A minibinder along a strand and helix of 4-oxalocrotonate tautomerase

The surface covered by the binder comprised an exposed β-strand, the loops at either end of it and the largely hydrophobic face of a neighbouring helix. It belonged to 4-oxalocrotonate tautomerase from Lactobacillaceae, in a sequence that may represent one domain of the protein. All structures and effects on binding described here were inferred by computation, not observed in experiments.

Target sequence: MPLMRIDMLKGRSQAEIKQVLDISYHVMLKAFGAPDGDRYQVVTQHEPYEMPVLDTGLGIKRTDKVIIFNLVTRPRTTE

Starting binder, 76 residues: GLKMYVDDDGNLVVKLEPDDDVDIIISLYNENGELLVEVNLNKDKVPSRMISKDGPITVEVSRDPETGDLYATIRF

This is the structural model for those sequences.
């Protein structure tokens, strides 16, 4: 699977964060056809001043519950 | 809650229900740091900003008119 970095604001419990990690892992494992255990995830919890998520011209008002998934693909062996 | 799954065609699907107060931003970068895809899902707005170049990765966003559920389907 690609490297997955997850950024969120502080406030979720460990159990909630684990659920985010586990769900996203299993989905990415299936989507990329990766073997079980090919898991590359980092979650970071932020203070509000560290993560100012503003309207980027989409007309969206962000909530304190925002989750950012950043994925970095690797070149696959060409066929 | 966070609803993610792979559909029968192998696409990544991200779902938000109308009463979810979660914003989801998914950014896919290549190894050179170029942004290939950006998906913004928010319960109050349908339009997602998609930054896609010609290539194998596509994104479709739809809303179910019956339930109001928002879907982003990402094909790699």
């Amino acid at each position: 699977m690609p490297l997955m970095r997850i950024d969120m604001l502080k406030g979720r419990s460990q159990a909630e964060i684990k659920q985010v990690l586990d769900i996203s892992y299993h989905v990415m494992l299936k989507a990329f056809g990766a073997p079980d255990g090919d898991r590359y995830q980092v979650v970071t919890q932020h203070e509000p001043y560290e993560m100012p998520v503003l309207d980027t011209g989409l007309g969206i008002k962000r909530t304190d519950k925002v989750i950012i998934f950043n994925l970095v693909t690797r070149p696959r062996t060409t066929e | 809650g966070l609803k993610m799954y792979v559909d029968d065609d192998g696409n990544l699907v991200v779902k938000l229900e109308p009463d979810d107060d979660v914003d989801i931003i998914i950014s896919l970068y290549n190894e050179n740091g170029e942004l290939l895809v950006e998906v913004n899902l928010n319960k109050d707005k349908v339009p997602s900003r998609m930054i896609s170049k010609d290539g194998p990765i596509t994104v479709e966003v739809s809303r179910d008119p019956e339930t109001g559920d928002l879907y982003a389907t990402i094909r790699f």

In the starting model, the binder's third strand, from Asp23 to Tyr29, paired through backbone hydrogen bonds with the target between Ile67 and Thr73. Binder residues Met4, Val6 and Leu12 lay against the target helix around Val27. A script introduced mutations, and each design was compared with the template, the best design up to that point.

The first design carried E31Q and gave no predicted change in binding. Glutamate and glutamine in this binder loop both rested against target Pro75, suggesting that the contact did not depend on charge. The template was retained.

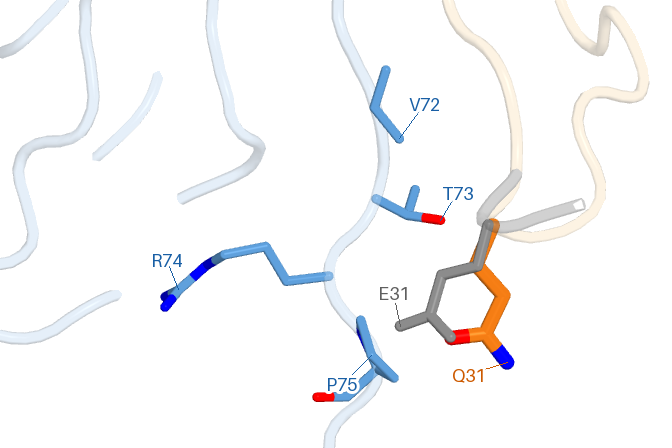
E31Q near target Arg74 and Pro75, with the old side chain in gray, the new one in orange and target residues in blue. Throughout, dashed lines are the polar contacts of just the one model drawn; the description keeps to bonds found in a majority of the models.

With D23A and L36A together, predicted affinity worsened greatly, and no reliable pose was found. Binder Asp23 had touched target Arg62 and Val66 and hydrogen-bonded to the Thr63 backbone, whereas Leu36, in the fourth strand, had made no consistent target contact. Alanine could have removed a polar anchor at one position or weakened the binder's fold at the other; the two effects were not separated.

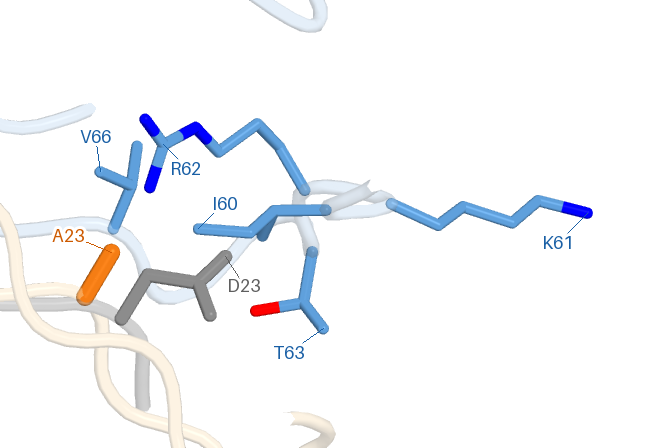
D23A beside target Arg62, Thr63 and Val66, with the variant laid onto the earlier design's pose.

The predicted effect of P47A was stronger binding. Proline in the binder's fifth strand had no lasting contact with the target, but alanine met target Leu58, and binder Asp23 gained a hydrogen bond to target Thr63. Restoring a backbone NH may have let the strand settle closer to the target loop. This design became the template.

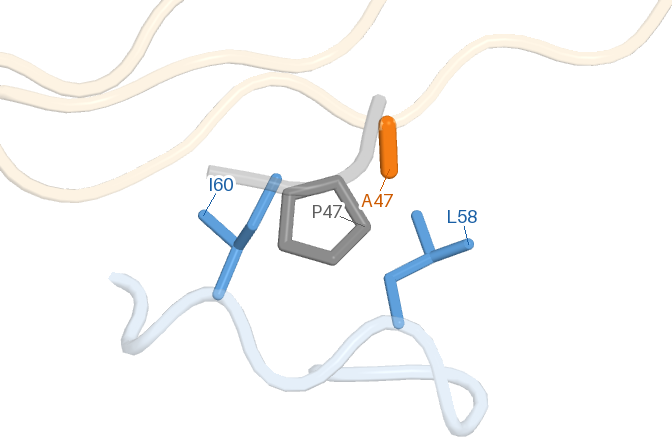
P47A with target Leu58 and Ile60.

N42P gave a much worse binder in the prediction. Proline touched target Ile60 as asparagine had, but the salt bridge from binder Asp23 to target Arg62 was lost, as was the contact of binder Val22 with target Lys65. The rigid ring may have distorted the fourth strand and its surroundings.

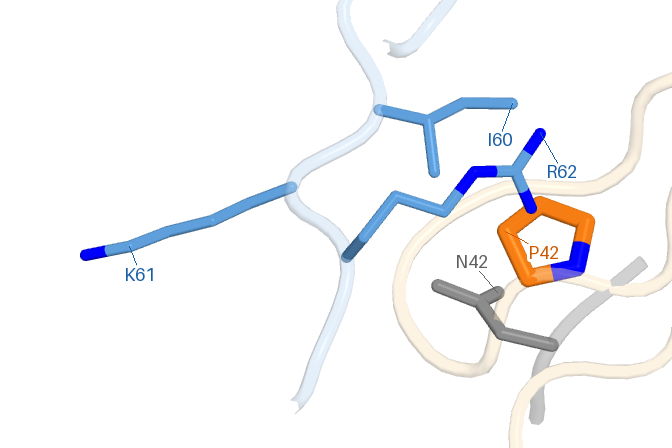
N42P beside target Ile60, Lys61 and Arg62.

After L28P, computed affinity fell sharply. Binder Leu28 had lain against target Leu71 and Thr73; proline held neither, and the pose shifted. Lacking a backbone NH, proline probably disrupted the strand that paired with the target.

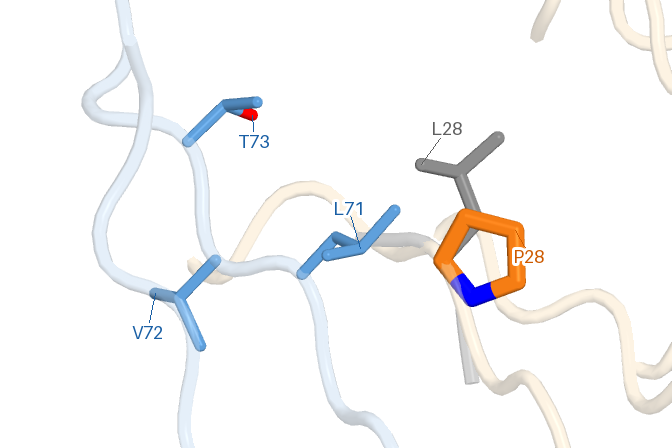
L28P opposite target Leu71, Val72 and Thr73.

L2R was expected to weaken binding. The leucine near the binder's N-terminus had only grazed target Ile23, Ile67 and Phe69. Arginine made no persistent contact, and binder Met4 lost target Ile23. A charge seemed poorly suited to the margin of this hydrophobic patch.

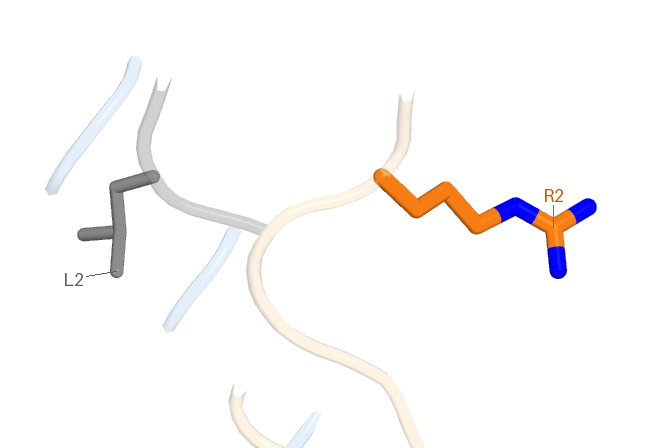
L2R, with the old binder laid onto the new pose and no target residue near enough to be drawn.

V22I with N42D produced a better binder by prediction. The larger isoleucine kept the loop's contacts with target Lys65 and Ile67. Binder Asp42 stayed against target Ile60 and added a hydrogen bond to the Lys61 backbone, in a basic loop that plausibly welcomed an acid. Neither mutation could be credited alone, and both entered the template.

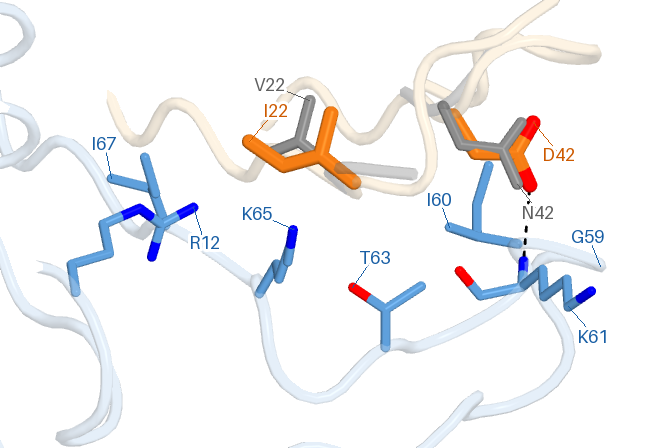
V22I and N42D with target residues including Ile60, Lys61, Lys65 and Ile67.

When L28T was combined with D42N, modelled affinity worsened. The shorter Thr28 scarcely reached target Leu71 and Thr73, while Asn42 kept the bond to the target's Lys61 backbone but left Ile60. Either the thinner packing or the lost charge could have been responsible.

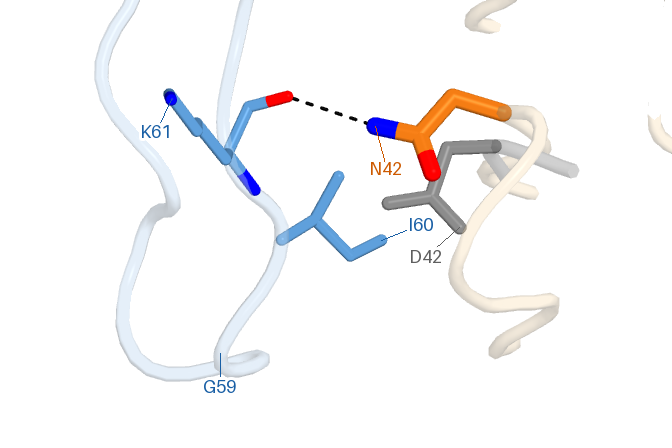
D42N near target Gly59, Ile60 and Lys61.

The computed consequence of L12Q was far weaker binding. Leucine in the binder's second strand had covered target Val27, whereas glutamine touched Met28 instead, and binder Leu2, Met4 and Ile26 each lost a hydrophobic contact with the target. A polar amide apparently unsettled the nonpolar cluster against the helix.

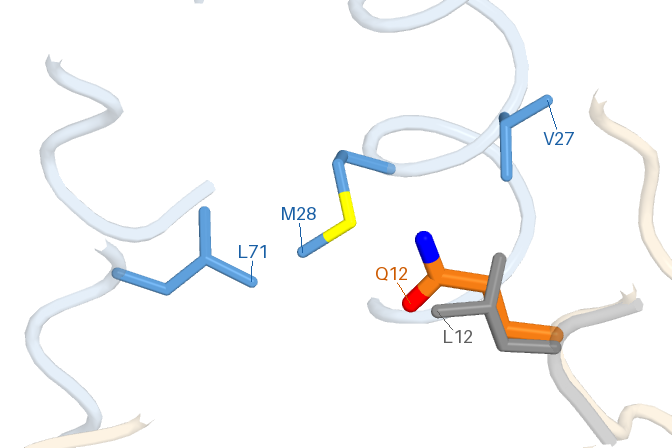
L12Q with target Val27, Met28 and Leu71.

F76H left predicted binding about the same. At the binder's C-terminus, histidine preserved the contact that phenylalanine had made with target Thr73 and added a hydrogen bond to it. The bond may only have repaid the cost of removing water from a more polar ring. The template kept Phe76.

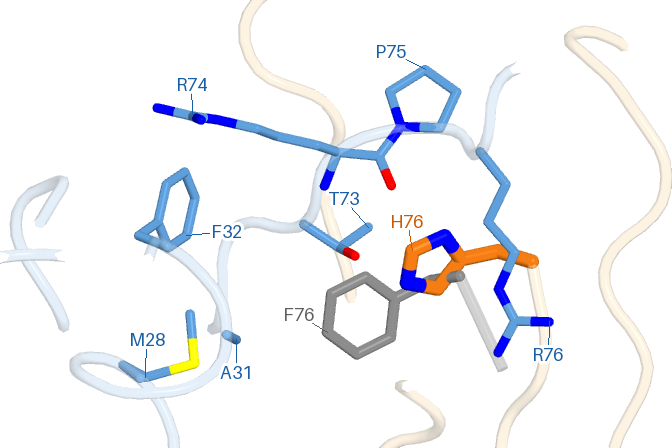
F76H with target residues including Phe32 and Thr73.

With N40T, predicted affinity dropped steeply. Asn40, in the binder's fourth strand, had touched target Leu58 and Ile60 and hydrogen-bonded to Arg62. Threonine did none of this, probably because its short, branched side chain could not reach. A new salt bridge from binder Asp42 to target Arg62 did not compensate.

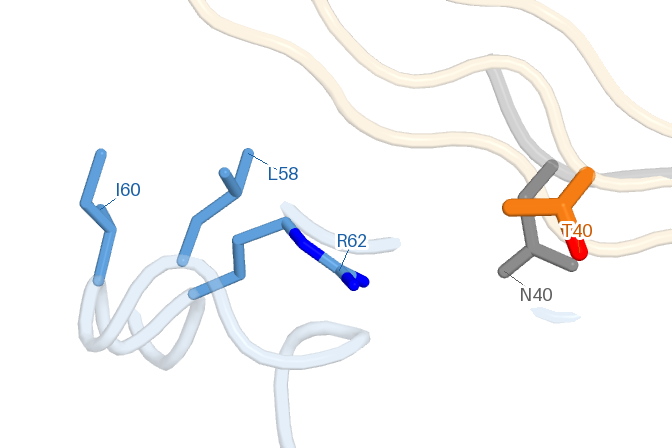
N40T facing target Leu58, Ile60 and Arg62.

The expected effect of I26T with D42S was much weaker binding, and the complex could not be modelled with confidence. Binder Ile26 had sat against target Phe69 and Leu71, and Asp42 had engaged Ile60 and the Lys61 backbone. A hydroxyl in the hydrophobic centre was a plausible cause, but so was the loss of the acid.

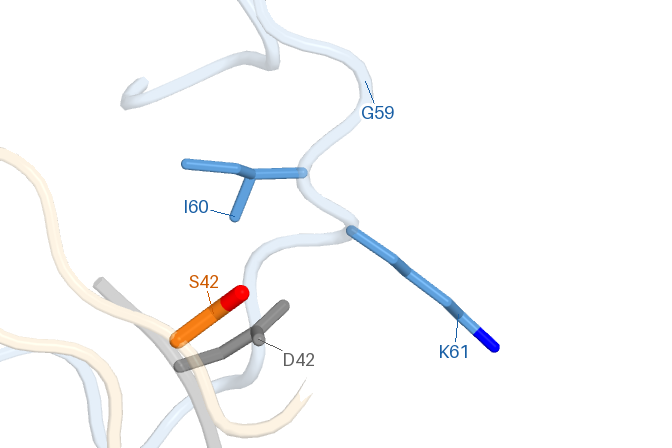
D42S near target Gly59, Ile60 and Lys61.

V6Y yielded a poorer binder in the model. Valine in the first strand had fitted against target Val27, Lys30 and Ala31; tyrosine kept Lys30 and Ala31 but lost Val27. The ring was perhaps too bulky for this spot, and more distant contacts with target Ile60 and Lys61 also slipped.

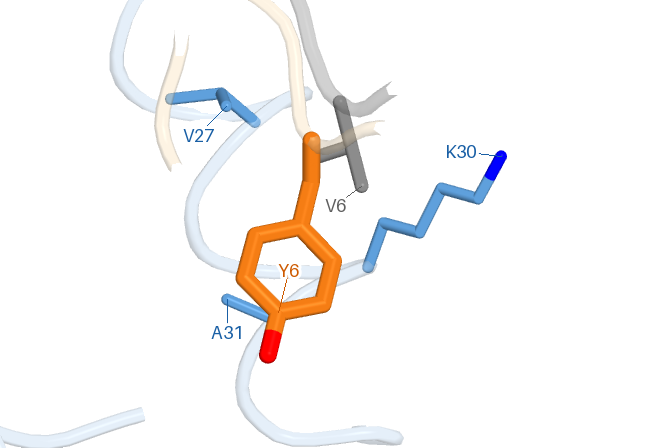
V6Y against target Val27, Lys30 and Ala31.

On introducing L28H, computed affinity improved. Like leucine, histidine touched target Leu71, but it also reached Phe32 and formed a hydrogen bond with Thr73. A polar ring seemed to suit this boundary between hydrophobic and polar surface, even though binder Met4 lost some contacts. The design became the template.

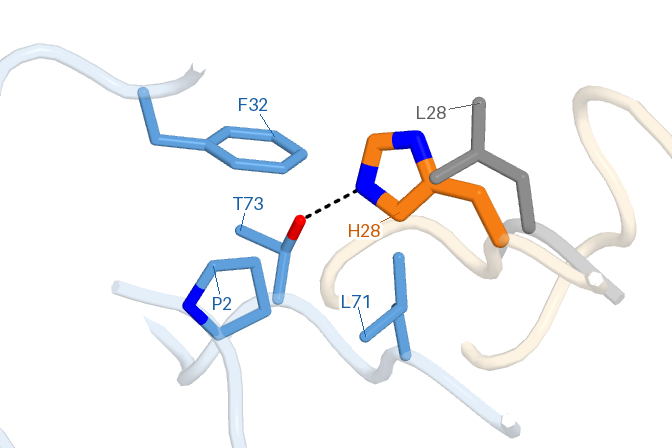
L28H among target Phe32, Leu71 and Thr73.

I24V with A47I was predicted to make binding far weaker. In the binder's third strand, Val24 still met target Phe69, while Ile47 kept Ile60 but lost Leu58. Binder Lys45 also moved its hydrogen bond from the backbone of target Leu58 to that of Gly59. Crowding at position 47 may have displaced the loop, although the smaller residue at 24 could also have contributed.

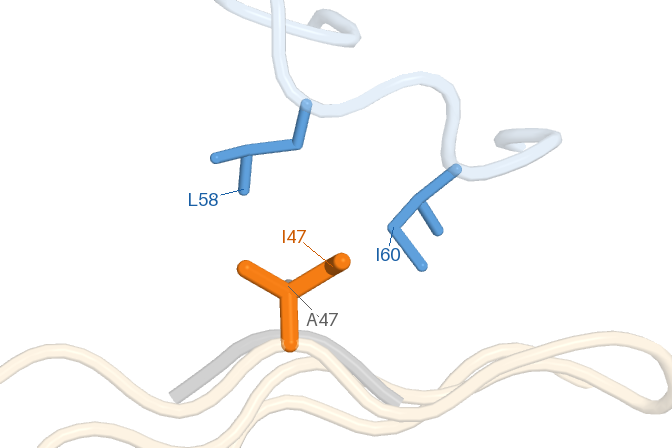
A47I beside target Leu58 and Ile60.

H28F with L41M gave a worse predicted binder. Phenylalanine retained target Leu71 but lost Phe32 and the hydrogen bond to Thr73, and binder Tyr29 lost a backbone bond to Thr73 as well. Position 41, in the fourth strand, only brushed target Ile60 with either side chain. The contacts pointed towards the loss of histidine, though L41M could not be excluded.

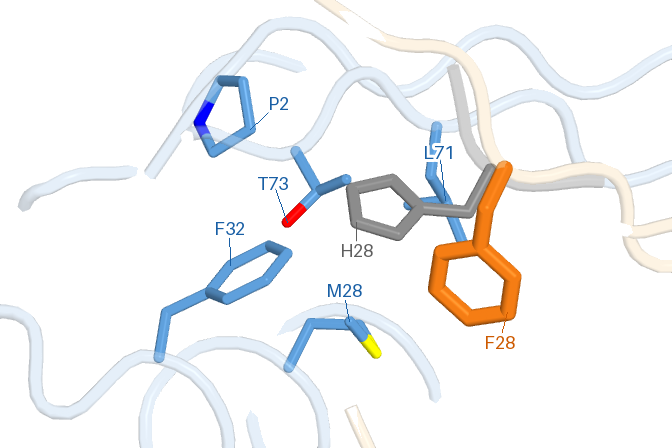
H28F with target residues including Phe32, Leu71 and Thr73.

The best design overall therefore carried V22I, L28H, N42D and P47A. It was predicted to bind far better than the starting design, with a confidently modelled interface.

Final binder: GLKMYVDDDGNLVVKLEPDDDIDIIISHYNENGELLVEVNLDKDKVASRMISKDGPITVEVSRDPETGDLYATIRF

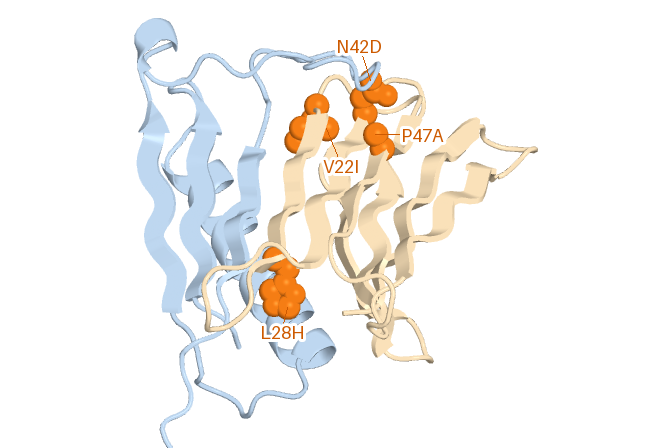
The whole final complex, with the target in pale blue, the binder in pale orange and side chains that differ from the start as orange spheres.

Taken together, the predictions favoured a binder strand paired with target Ile67 to Thr73, presenting hydrophobic Ile24 and Ile26 to target Phe69 and a histidine at 28 that could both pack and hydrogen-bond. Against the target helix they favoured aliphatic side chains, valine at binder position 6 and leucine at 12, with leucine at 2 nearby. The target loop from Leu58 to Thr63 was best met by binder Asp23, Asn40 and Asp42, with a small alanine at 47, although the acids' roles rested on contacts and paired mutations. Binder positions 31 and 76 tolerated the conservative changes tried. The predictions argued against proline at binder positions 28, 42 and 47, charged or polar residues at 2 and 12, a bulky ring at 6 and threonine at 40.